# Side-chain replacements in a minibinder for a SpoU-type methyltransferase domain protein

The target was a tRNA/rRNA methyltransferase SpoU type domain-containing protein from Myxococcia.

Target sequence, which may be one domain of the protein: MCFCSQNWLHLILDKPRIIANIAAIARLTTGLQISLHICGPLIFENNDKTKWRASLDYLQHTCIHFHQNIFRCLHVLEKKPWIIEIGSLSTIWESSFQIGDCLILGPEIGHISPQIMQKLSYRKLSIPQPGPIRSLNLAQCASIVTFEAIRQIYNSHTFLP

Starting minibinder: SLLDQQEAVLASRPAAAPHYDRYLALRKELEDRLANAKSQDEADDAWMEFFTALFRLIVDLHREVGDPELTDQAYDVQKAMFNEVAAQ

A model of the two together, with the target as the first chain:
């Protein structure tokens, strides 16, 4: 049985590299009944099979989808996504997240395609980071942005399942 | 082929017989869709839906059979298939 038929929020991971991050994010999205999209290629540099296997215990009702690449993912979803990127002028606090929105997180190493970045130039958002560390862990970013989207949708009072 | 290797992995344990049967059905559906695909986009969609269903099968395999070596083998073959298809 797939719970992603609700599709009230989509989290997109572009070329994720660290299996522990994917496992943590998959647990988050399964627990929140949101769709997780993994865009290839899948090159896992830290292979902690014991933690990966343990995470499978939480994924009985997972709504995870694989895509050949981010371009195919965006084509299939037919939604204009938000890109979560360090240093964007607009923050996630200044966004207007709505039901069905797609949130793109880039890879731990490397960058989202410049073609996508240009096409979505006004849909880039940052997580405010006033401290001295310039980047947060991918799973931490996923949790922060997902909960901000949930907060905004909840505050609208027009959507609570 | 990697489809054959996955089949062999799932056939290797009698406790996984239901999962083996599910895999055969998924493989047949994939092969039928690939034979009828009219574009690369349709073929790619068939593969990705197959991988999505196979991932869920592996989650169920882990939870229902609980054999860590079997789970790891099935996952490793799925990852190899995905990367082969994604690379064209």
């Amino acid at each position: 049985m797939c719970f992603c038929s609700q599709n009230w929020l989509h989290l997109i991971l572009d070329k994720p590299r660290i299996i522990a991050n994917i496992a943590a994010i998959a647990r988050l999205t399964t627990g929140l009944q949101i769709s997780l999209h993994i865009c290839g290629p899948l090159i896992f540099e830290n292979n902690d099979k014991t933690k990966w296997r343990a995470s499978l215990d939480y994924l009985q009702h997972t709504c995870i989808h694989f895509h050949q690449n981010i371009f195919r993912c965006l084509h299939v979803l037919e939604k204009k996504p938000w890109i979560i990127e360090i240093g964007s002028l607009s923050t996630i606090w200044e966004s207007s997240f709505q039901i069905g929105d797609c949130l793109i997180l880039g890879p731990e190493i490397g960058h989202i395609s410049p073609q996508i970045m240009q096409k979505l130039s006004y849909r880039k958002l940052s997580i405010p980071q006033p401290g001295p560390i310039r980047s947060l862990n991918l799973a931490q970013c996923a949790s922060i942005v997902t909960f901000e989207a949930i907060r905004q949708i909840y505050n609208s009072h027009t959507f609570l399942p | 082929s990697l489809l054959d290797q996955q089949e062999a992995v799932l056939a290797s344990r009698p406790a996984a017989a239901p999962h083996y049967d599910r895999y055969l059905a998924l493989r047949k559906e994939l092969e039928d869709r690939l034979a009828n695909a009219k574009s690369q986009d349709e073929a790619d969609d068939a593969w990705m839906e197959f991988f999505t269903a196979l991932f869920r099968l592996i989650v169920d395999l882990h939870r229902e059979v609980g054999d860590p070596e079997l789970t790891d083998q099935a996952y490793d073959v799925q990852k190899a298939m995905f990367n082969e298809v994604a690379a064209q």

All structures here were predicted, and the effect of each replacement was inferred from the modelled interface rather than measured.

## Tyr75→Leu

Tyr75→Leu, in the binder's fourth helix, outperformed the starting design in silico. The tyrosine had rested against the target's Ile19, Phe44 and Trp52, and the smaller leucine kept only Trp52. Elsewhere, though, binder Phe55 reached target Leu56 and Leu59, and binder Lys79 formed a hydrogen bond to the backbone of target Phe44. Removing the bulky ring may have let the surrounding side chains settle more closely. This variant became the working design.

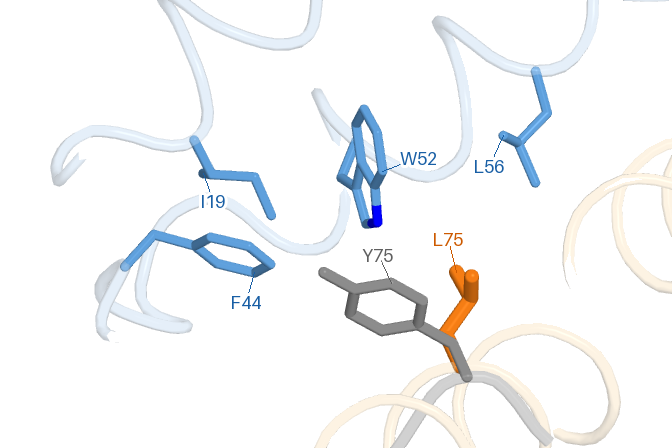
Tyr75→Leu near target Ile19, Phe44, Trp52 and Leu56, with the old side chain in gray, the new one in orange and the target's residues in blue. In every panel, a dashed line is a polar contact in that particular model; the description keeps to bonds found in a majority of the models.

## Glu49→Gln + Pro68→Asp

The predicted effect of Glu49→Gln + Pro68→Asp was neutral. Position 49, in the binder's third helix, made no consistent contact with the target as either residue. In the fourth helix, Pro68 had leaned on target Arg53, and aspartate kept that contact while adding a salt bridge. Meanwhile, binder His62 lost a hydrogen bond to target Asp57, so the gain and the loss may have cancelled. Neither replacement was kept.

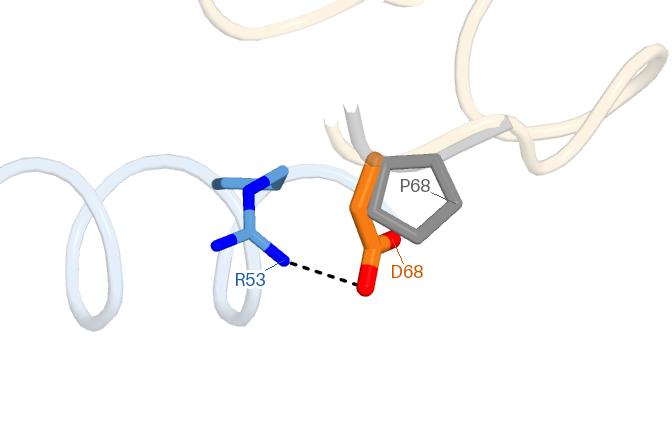
Pro68→Asp beside target Arg53.

## Gln78→Trp

With Gln78→Trp, in the fourth helix, the binder performed about as well as the working design in silico. Glutamine had only grazed target Phe66, whereas tryptophan lay against both Phe66 and Leu42. Binder Val59 and Ala86 also picked up contacts with target Gln60 and Gln68, respectively, while the bond from binder His62 to target Asp57 disappeared. An aromatic ring suits such hydrophobic neighbors, but the extra packing brought no net benefit in this sequence, and the working design kept its glutamine.

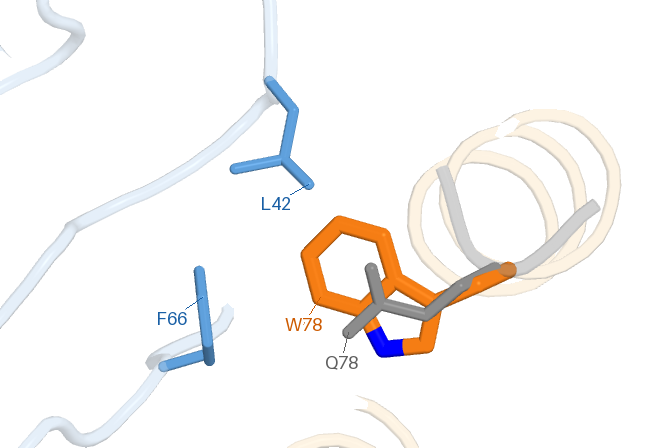
Gln78→Trp with target Leu42 and Phe66.

## Phe55→Val + Pro68→Glu

Phe55→Val + Pro68→Glu underperformed by a wide margin in silico and was dropped. The variant could not be placed reliably on the target, leaving only the old contacts to reason from.

Phe55, in the third helix, had sat among target Trp52, Leu56, Leu59, Ile64 and Phe66, a hydrophobic patch that valine is probably too small to span. Pro68 had touched Arg53. Because an acidic residue had already been tolerated at position 68, losing the phenylalanine was the likelier cause, although the two replacements were not tested separately.

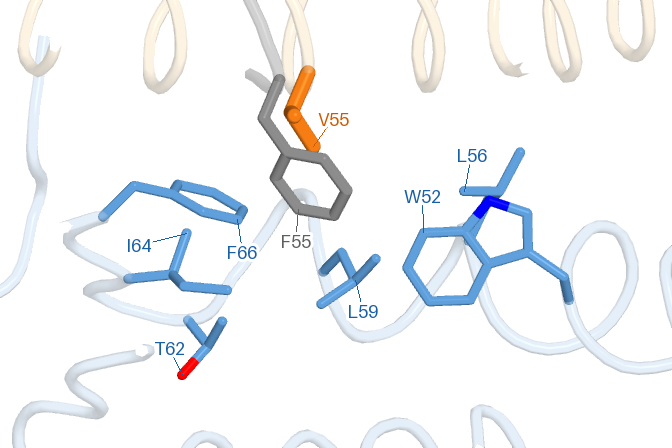
Phe55→Val among target Trp52, Leu56, Leu59, Thr62, Ile64 and Phe66.

## Asp72→Lys + Asn83→Phe

For Asp72→Lys + Asn83→Phe, both in the fourth helix, the predicted effect was strongly negative. No trustworthy arrangement of the complex emerged. Asp72 had formed a salt bridge with target Arg53, and lysine would bring a like charge to that arginine. Asn83 had touched target Leu42 and hydrogen-bonded to its backbone, a bond that a phenylalanine side chain cannot make. Either change could have done the damage, and both were discarded.

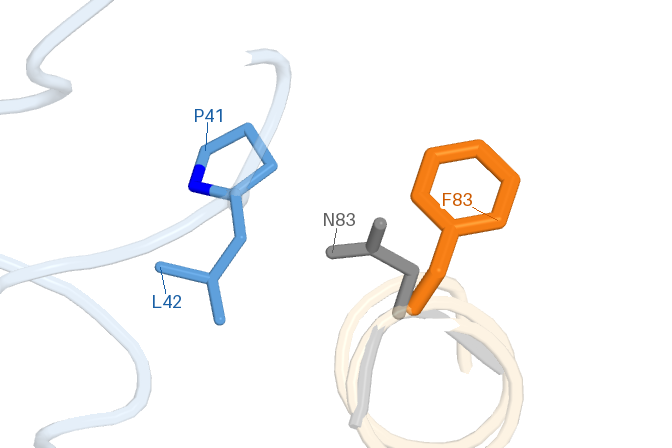
Asn83→Phe near target Pro41 and Leu42, with the variant laid onto the earlier design's pose.

## Asp41→Glu

Lengthening an acidic side chain in the third helix, Asp41→Glu, made no appreciable difference in silico. Aspartate had made a salt bridge with target Arg72, while glutamate stayed in contact without forming the bridge. That particular ion pair therefore seemed dispensable, perhaps because binder Asp45 could also pair with the arginine. The working design was unchanged.

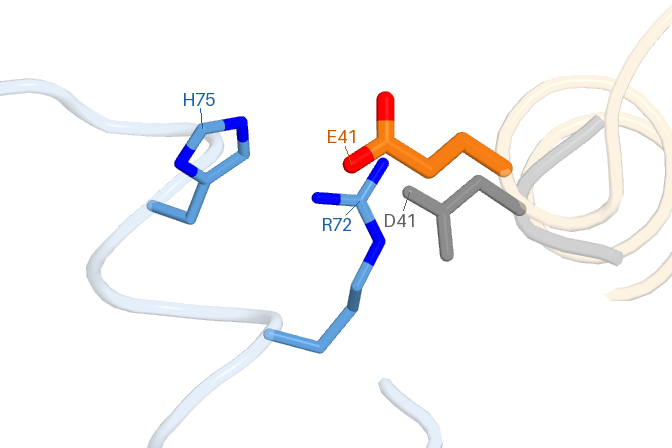
Asp41→Glu near target Arg72 and His75.

## Arg63→Glu

The charge reversal Arg63→Glu, in the third helix, underperformed the working design in silico. Both side chains lay against target Gln60, so the contacts did not explain the decline. One possibility is that a negative charge was unwelcome near target Asp57. Arginine stayed.

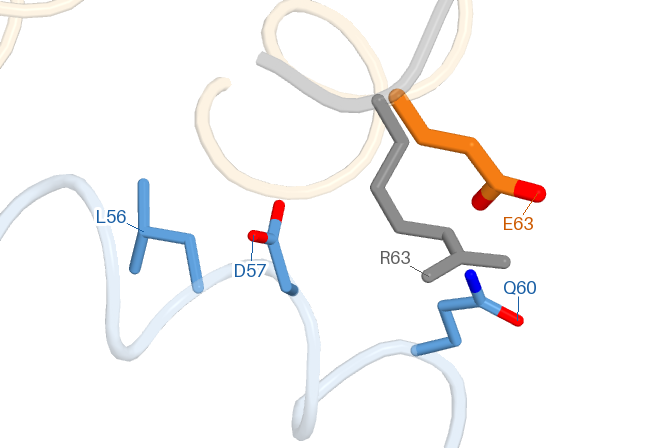
Arg63→Glu with target Leu56, Asp57 and Gln60.

## Phe82→Asn

Phe82→Asn had a large negative predicted effect, and the binder no longer took up a dependable position on the target. From the fourth helix, the phenylalanine had nestled against target Gly40, Leu42, Phe66 and His67, spanning a loop and a strand. Small, polar asparagine would offer little of that nonpolar surface. Since nothing else was changed, the result pointed to Phe82 as an anchor of the modelled complex, and it was retained.

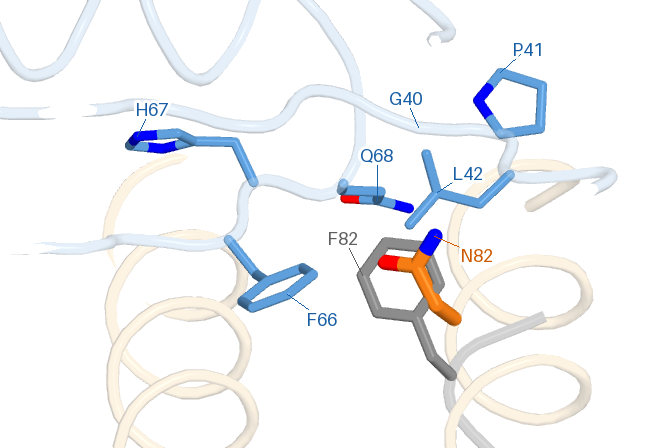
Phe82→Asn among target Gly40, Pro41, Leu42, Phe66, His67 and Gln68.

## Asp72→Ile

Asp72→Ile also underperformed severely in silico and was set aside. The placement of the binder was too uncertain to read new contacts from. Isoleucine cannot reproduce the aspartate's salt bridge with target Arg53, and it would put a nonpolar group next to that charged side chain. Together with the earlier variant carrying lysine here, this suggested that position 72 needed its negative charge.

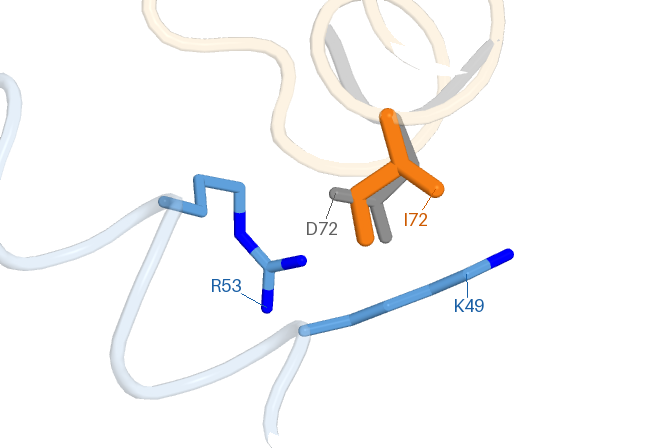
Asp72→Ile near target Lys49 and Arg53, with the variant laid onto the earlier design's pose.

## Asp76→Glu

The predicted effect of Asp76→Glu, one turn further along the fourth helix, was sharply negative. Aspartate had formed a salt bridge with target Lys49, but glutamate lost it and merely brushed target Asn46. Binder Thr52 also lost its hydrogen bond to the backbone of target Phe66. New contacts from binder Asp44 to target Gln68 and from binder Val59 to target Gln60 did not compensate.

The charge was the same, so the longer side chain probably placed it poorly. Unlike position 41, this site did not tolerate an extra methylene group, and the aspartate remained.

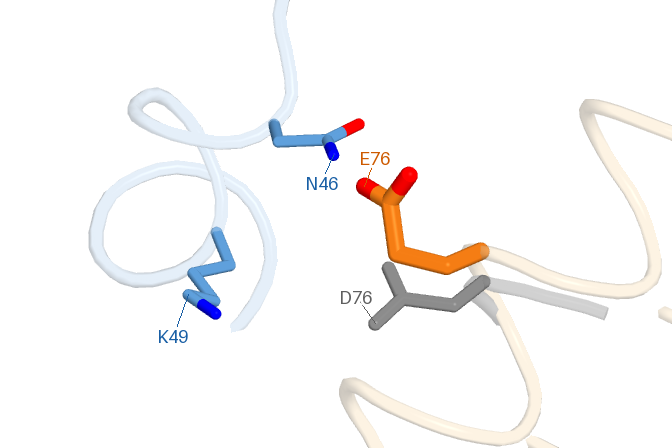
Asp76→Glu with target Asn46 and Lys49.

## Met48→Glu

Met48→Glu, in the third helix, outperformed the working design in silico. Methionine had lain along target Phe66, His67 and Gln68. Glutamate preserved those contacts and added a hydrogen bond to the Gln68 backbone and a salt bridge with target Arg72. Around it, binder Asp44 hydrogen-bonded to Gln68 and touched Arg72, and binder Phe82 reached Gln68.

Glutamate seemed to suit the spot because it was long enough to pack much as methionine had, yet ended in a group that could engage polar partners. It joined Leu75 in the working design.

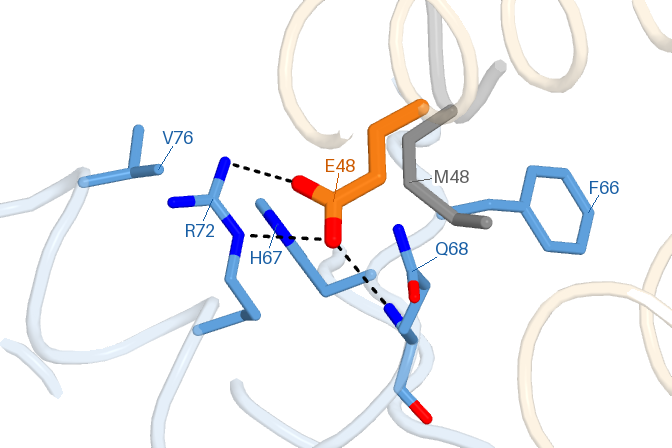
Met48→Glu with target Phe66, His67, Gln68, Arg72 and Val76.

## Lys79→Gln

Introduced alone, Lys79→Gln underperformed heavily in silico. The lysine, in the fourth helix, had touched target Leu42 and Phe44 and hydrogen-bonded to the Phe44 backbone. Glutamine still touched Phe44 but bonded to the backbone of Leu42 instead.

The third helix changed too. Binder Val59 gained target Leu56, but Glu48 lost its packing against target Arg72, Phe55 lost target Ile64, and His62 lost its bond to the backbone of target Arg53. These scattered losses suggested that the binder sat less well in this sequence context, and the replacement was not adopted at this step.

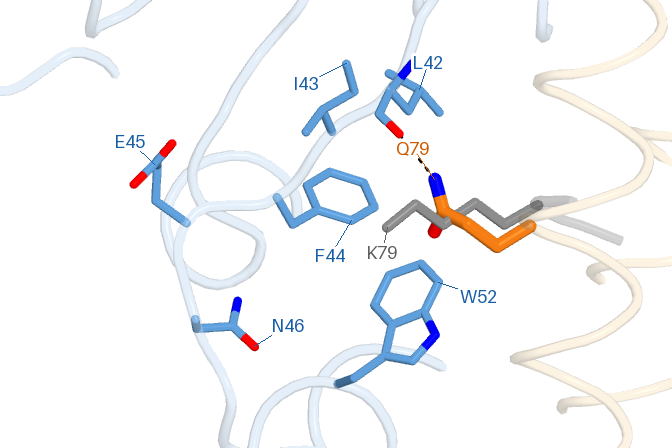
Lys79→Gln beside target Leu42, Ile43, Phe44, Glu45, Asn46 and Trp52.

## Val59→Ile + Ala86→Ser

The pair Val59→Ile + Ala86→Ser had a positive predicted effect. In the third helix, isoleucine rested on target Leu59 just as valine had. Near the end of the fourth, serine kept alanine's contact with target Gln68 and made a hydrogen bond to its backbone. Binder Asn83 also gained a contact with target Pro41.

The hydrogen bond was the more visible change, but a slightly larger hydrophobic side chain at position 59 could also have helped, and this variant could not separate them. Both were carried forward.

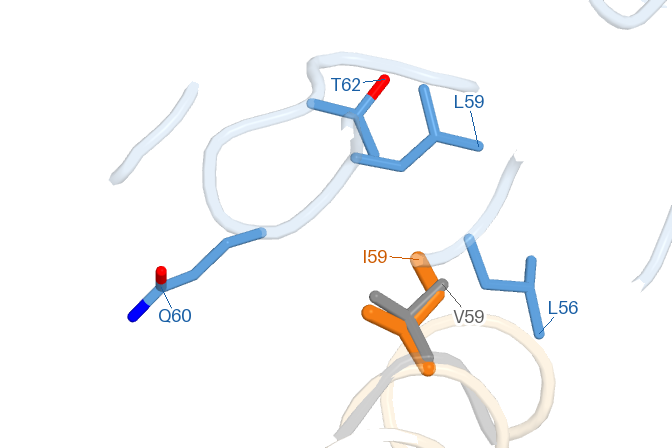
Val59→Ile near target Leu56, Leu59, Gln60 and Thr62.

## Gln78→Trp + Lys79→Gln

Combined, Gln78→Trp + Lys79→Gln outperformed the working design in silico. As before, tryptophan turned a glancing contact with target Phe66 into packing against Leu42 and Phe66. Gln79 touched target Phe44 and bonded to the Leu42 backbone, in place of a lysine that by now only rested against those residues. Binder Ile59 spread onto target Leu56 and Gln60, and binder Leu75 reached Leu56, although Glu48 lost contact with target Phe66.

Separately, the first replacement had been neutral and the second strongly negative. They may have cooperated, with one covering the side chain of Leu42 while the other held its backbone. However, the working design had also gained Ile59 and Ser86 since those tests, so the surrounding sequence may have mattered too. Both replacements were kept.

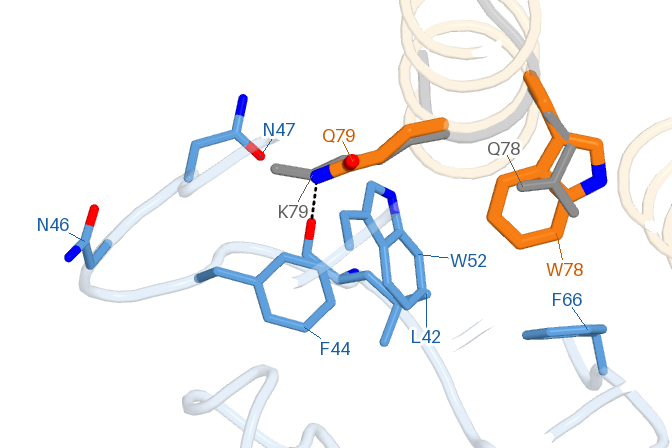
Gln78→Trp + Lys79→Gln with target Leu42, Phe44, Asn46, Asn47, Trp52 and Phe66.

## Phe51→Arg + Asp72→Tyr

Phe51→Arg + Asp72→Tyr had a strongly negative predicted effect. Position 51, in the third helix, was marginal either way, with phenylalanine skimming target Phe66 and arginine skimming Gln68. Tyr72 touched target Lys49 and Thr50 and hydrogen-bonded to Arg53, but the aspartate's salt bridge was gone. Binder Asp41 also let go of target His75, and binder Glu48 no longer lay against Gln68.

The result fitted the other variants that removed the charge at position 72, though Arg51 may have contributed. Neither replacement was taken up.

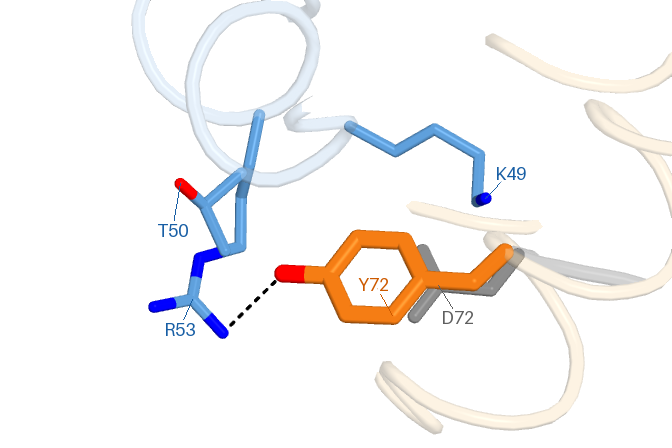
Asp72→Tyr with target Lys49, Thr50 and Arg53.

## The final design

The best design overall carried Met48→Glu + Val59→Ile + Tyr75→Leu + Gln78→Trp + Lys79→Gln + Ala86→Ser. It far outperformed the starting design in silico, and its interface was predicted with confidence.

Final sequence: SLLDQQEAVLASRPAAAPHYDRYLALRKELEDRLANAKSQDEADDAWEEFFTALFRLIIDLHREVGDPELTDQALDVWQAMFNEVSAQ

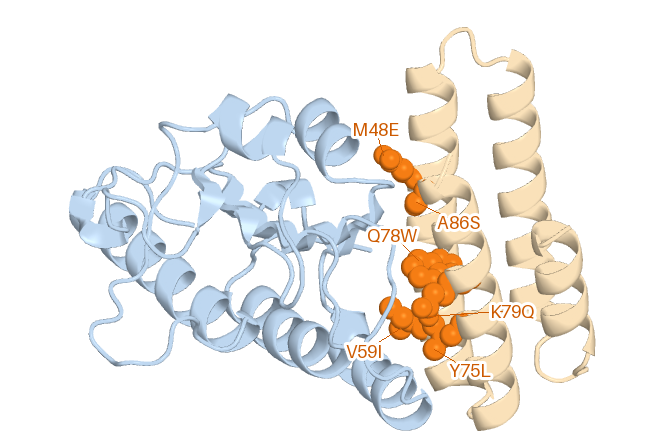
The whole final complex, with the target in pale blue, the binder in pale orange and the side chains that differ from the start as orange spheres.

## What the predictions favor against this target

The predictions favor a hydrophobic center presented by the binder's third and fourth helices. Phe82 covered the target around Leu42 and Phe66, while Phe55 covered Trp52, Leu56, Leu59 and Phe66. Both positions appear to need large nonpolar side chains, with the more direct evidence at 82. Beside them, leucine was preferred to tyrosine at 75, and Ile59 and Trp78 added packing as parts of successful pairs.

Around that center, the models favor acidic residues facing the target's basic ones: Asp72 for Arg53, Asp76 for Lys49 and Glu48 for Arg72. They also favor polar side chains that can reach exposed target backbone, as Thr52 did at Phe66, Gln79 and Asn83 at Leu42, and Glu48 and Ser86 at Gln68.

The changes predicted to be costly were shrinking the aromatic anchors, removing the charge at 72, lengthening Asp76 and making position 63 acidic. Gln79 is best avoided outside the setting in which it was favored, alongside Trp78, Ile59 and Ser86.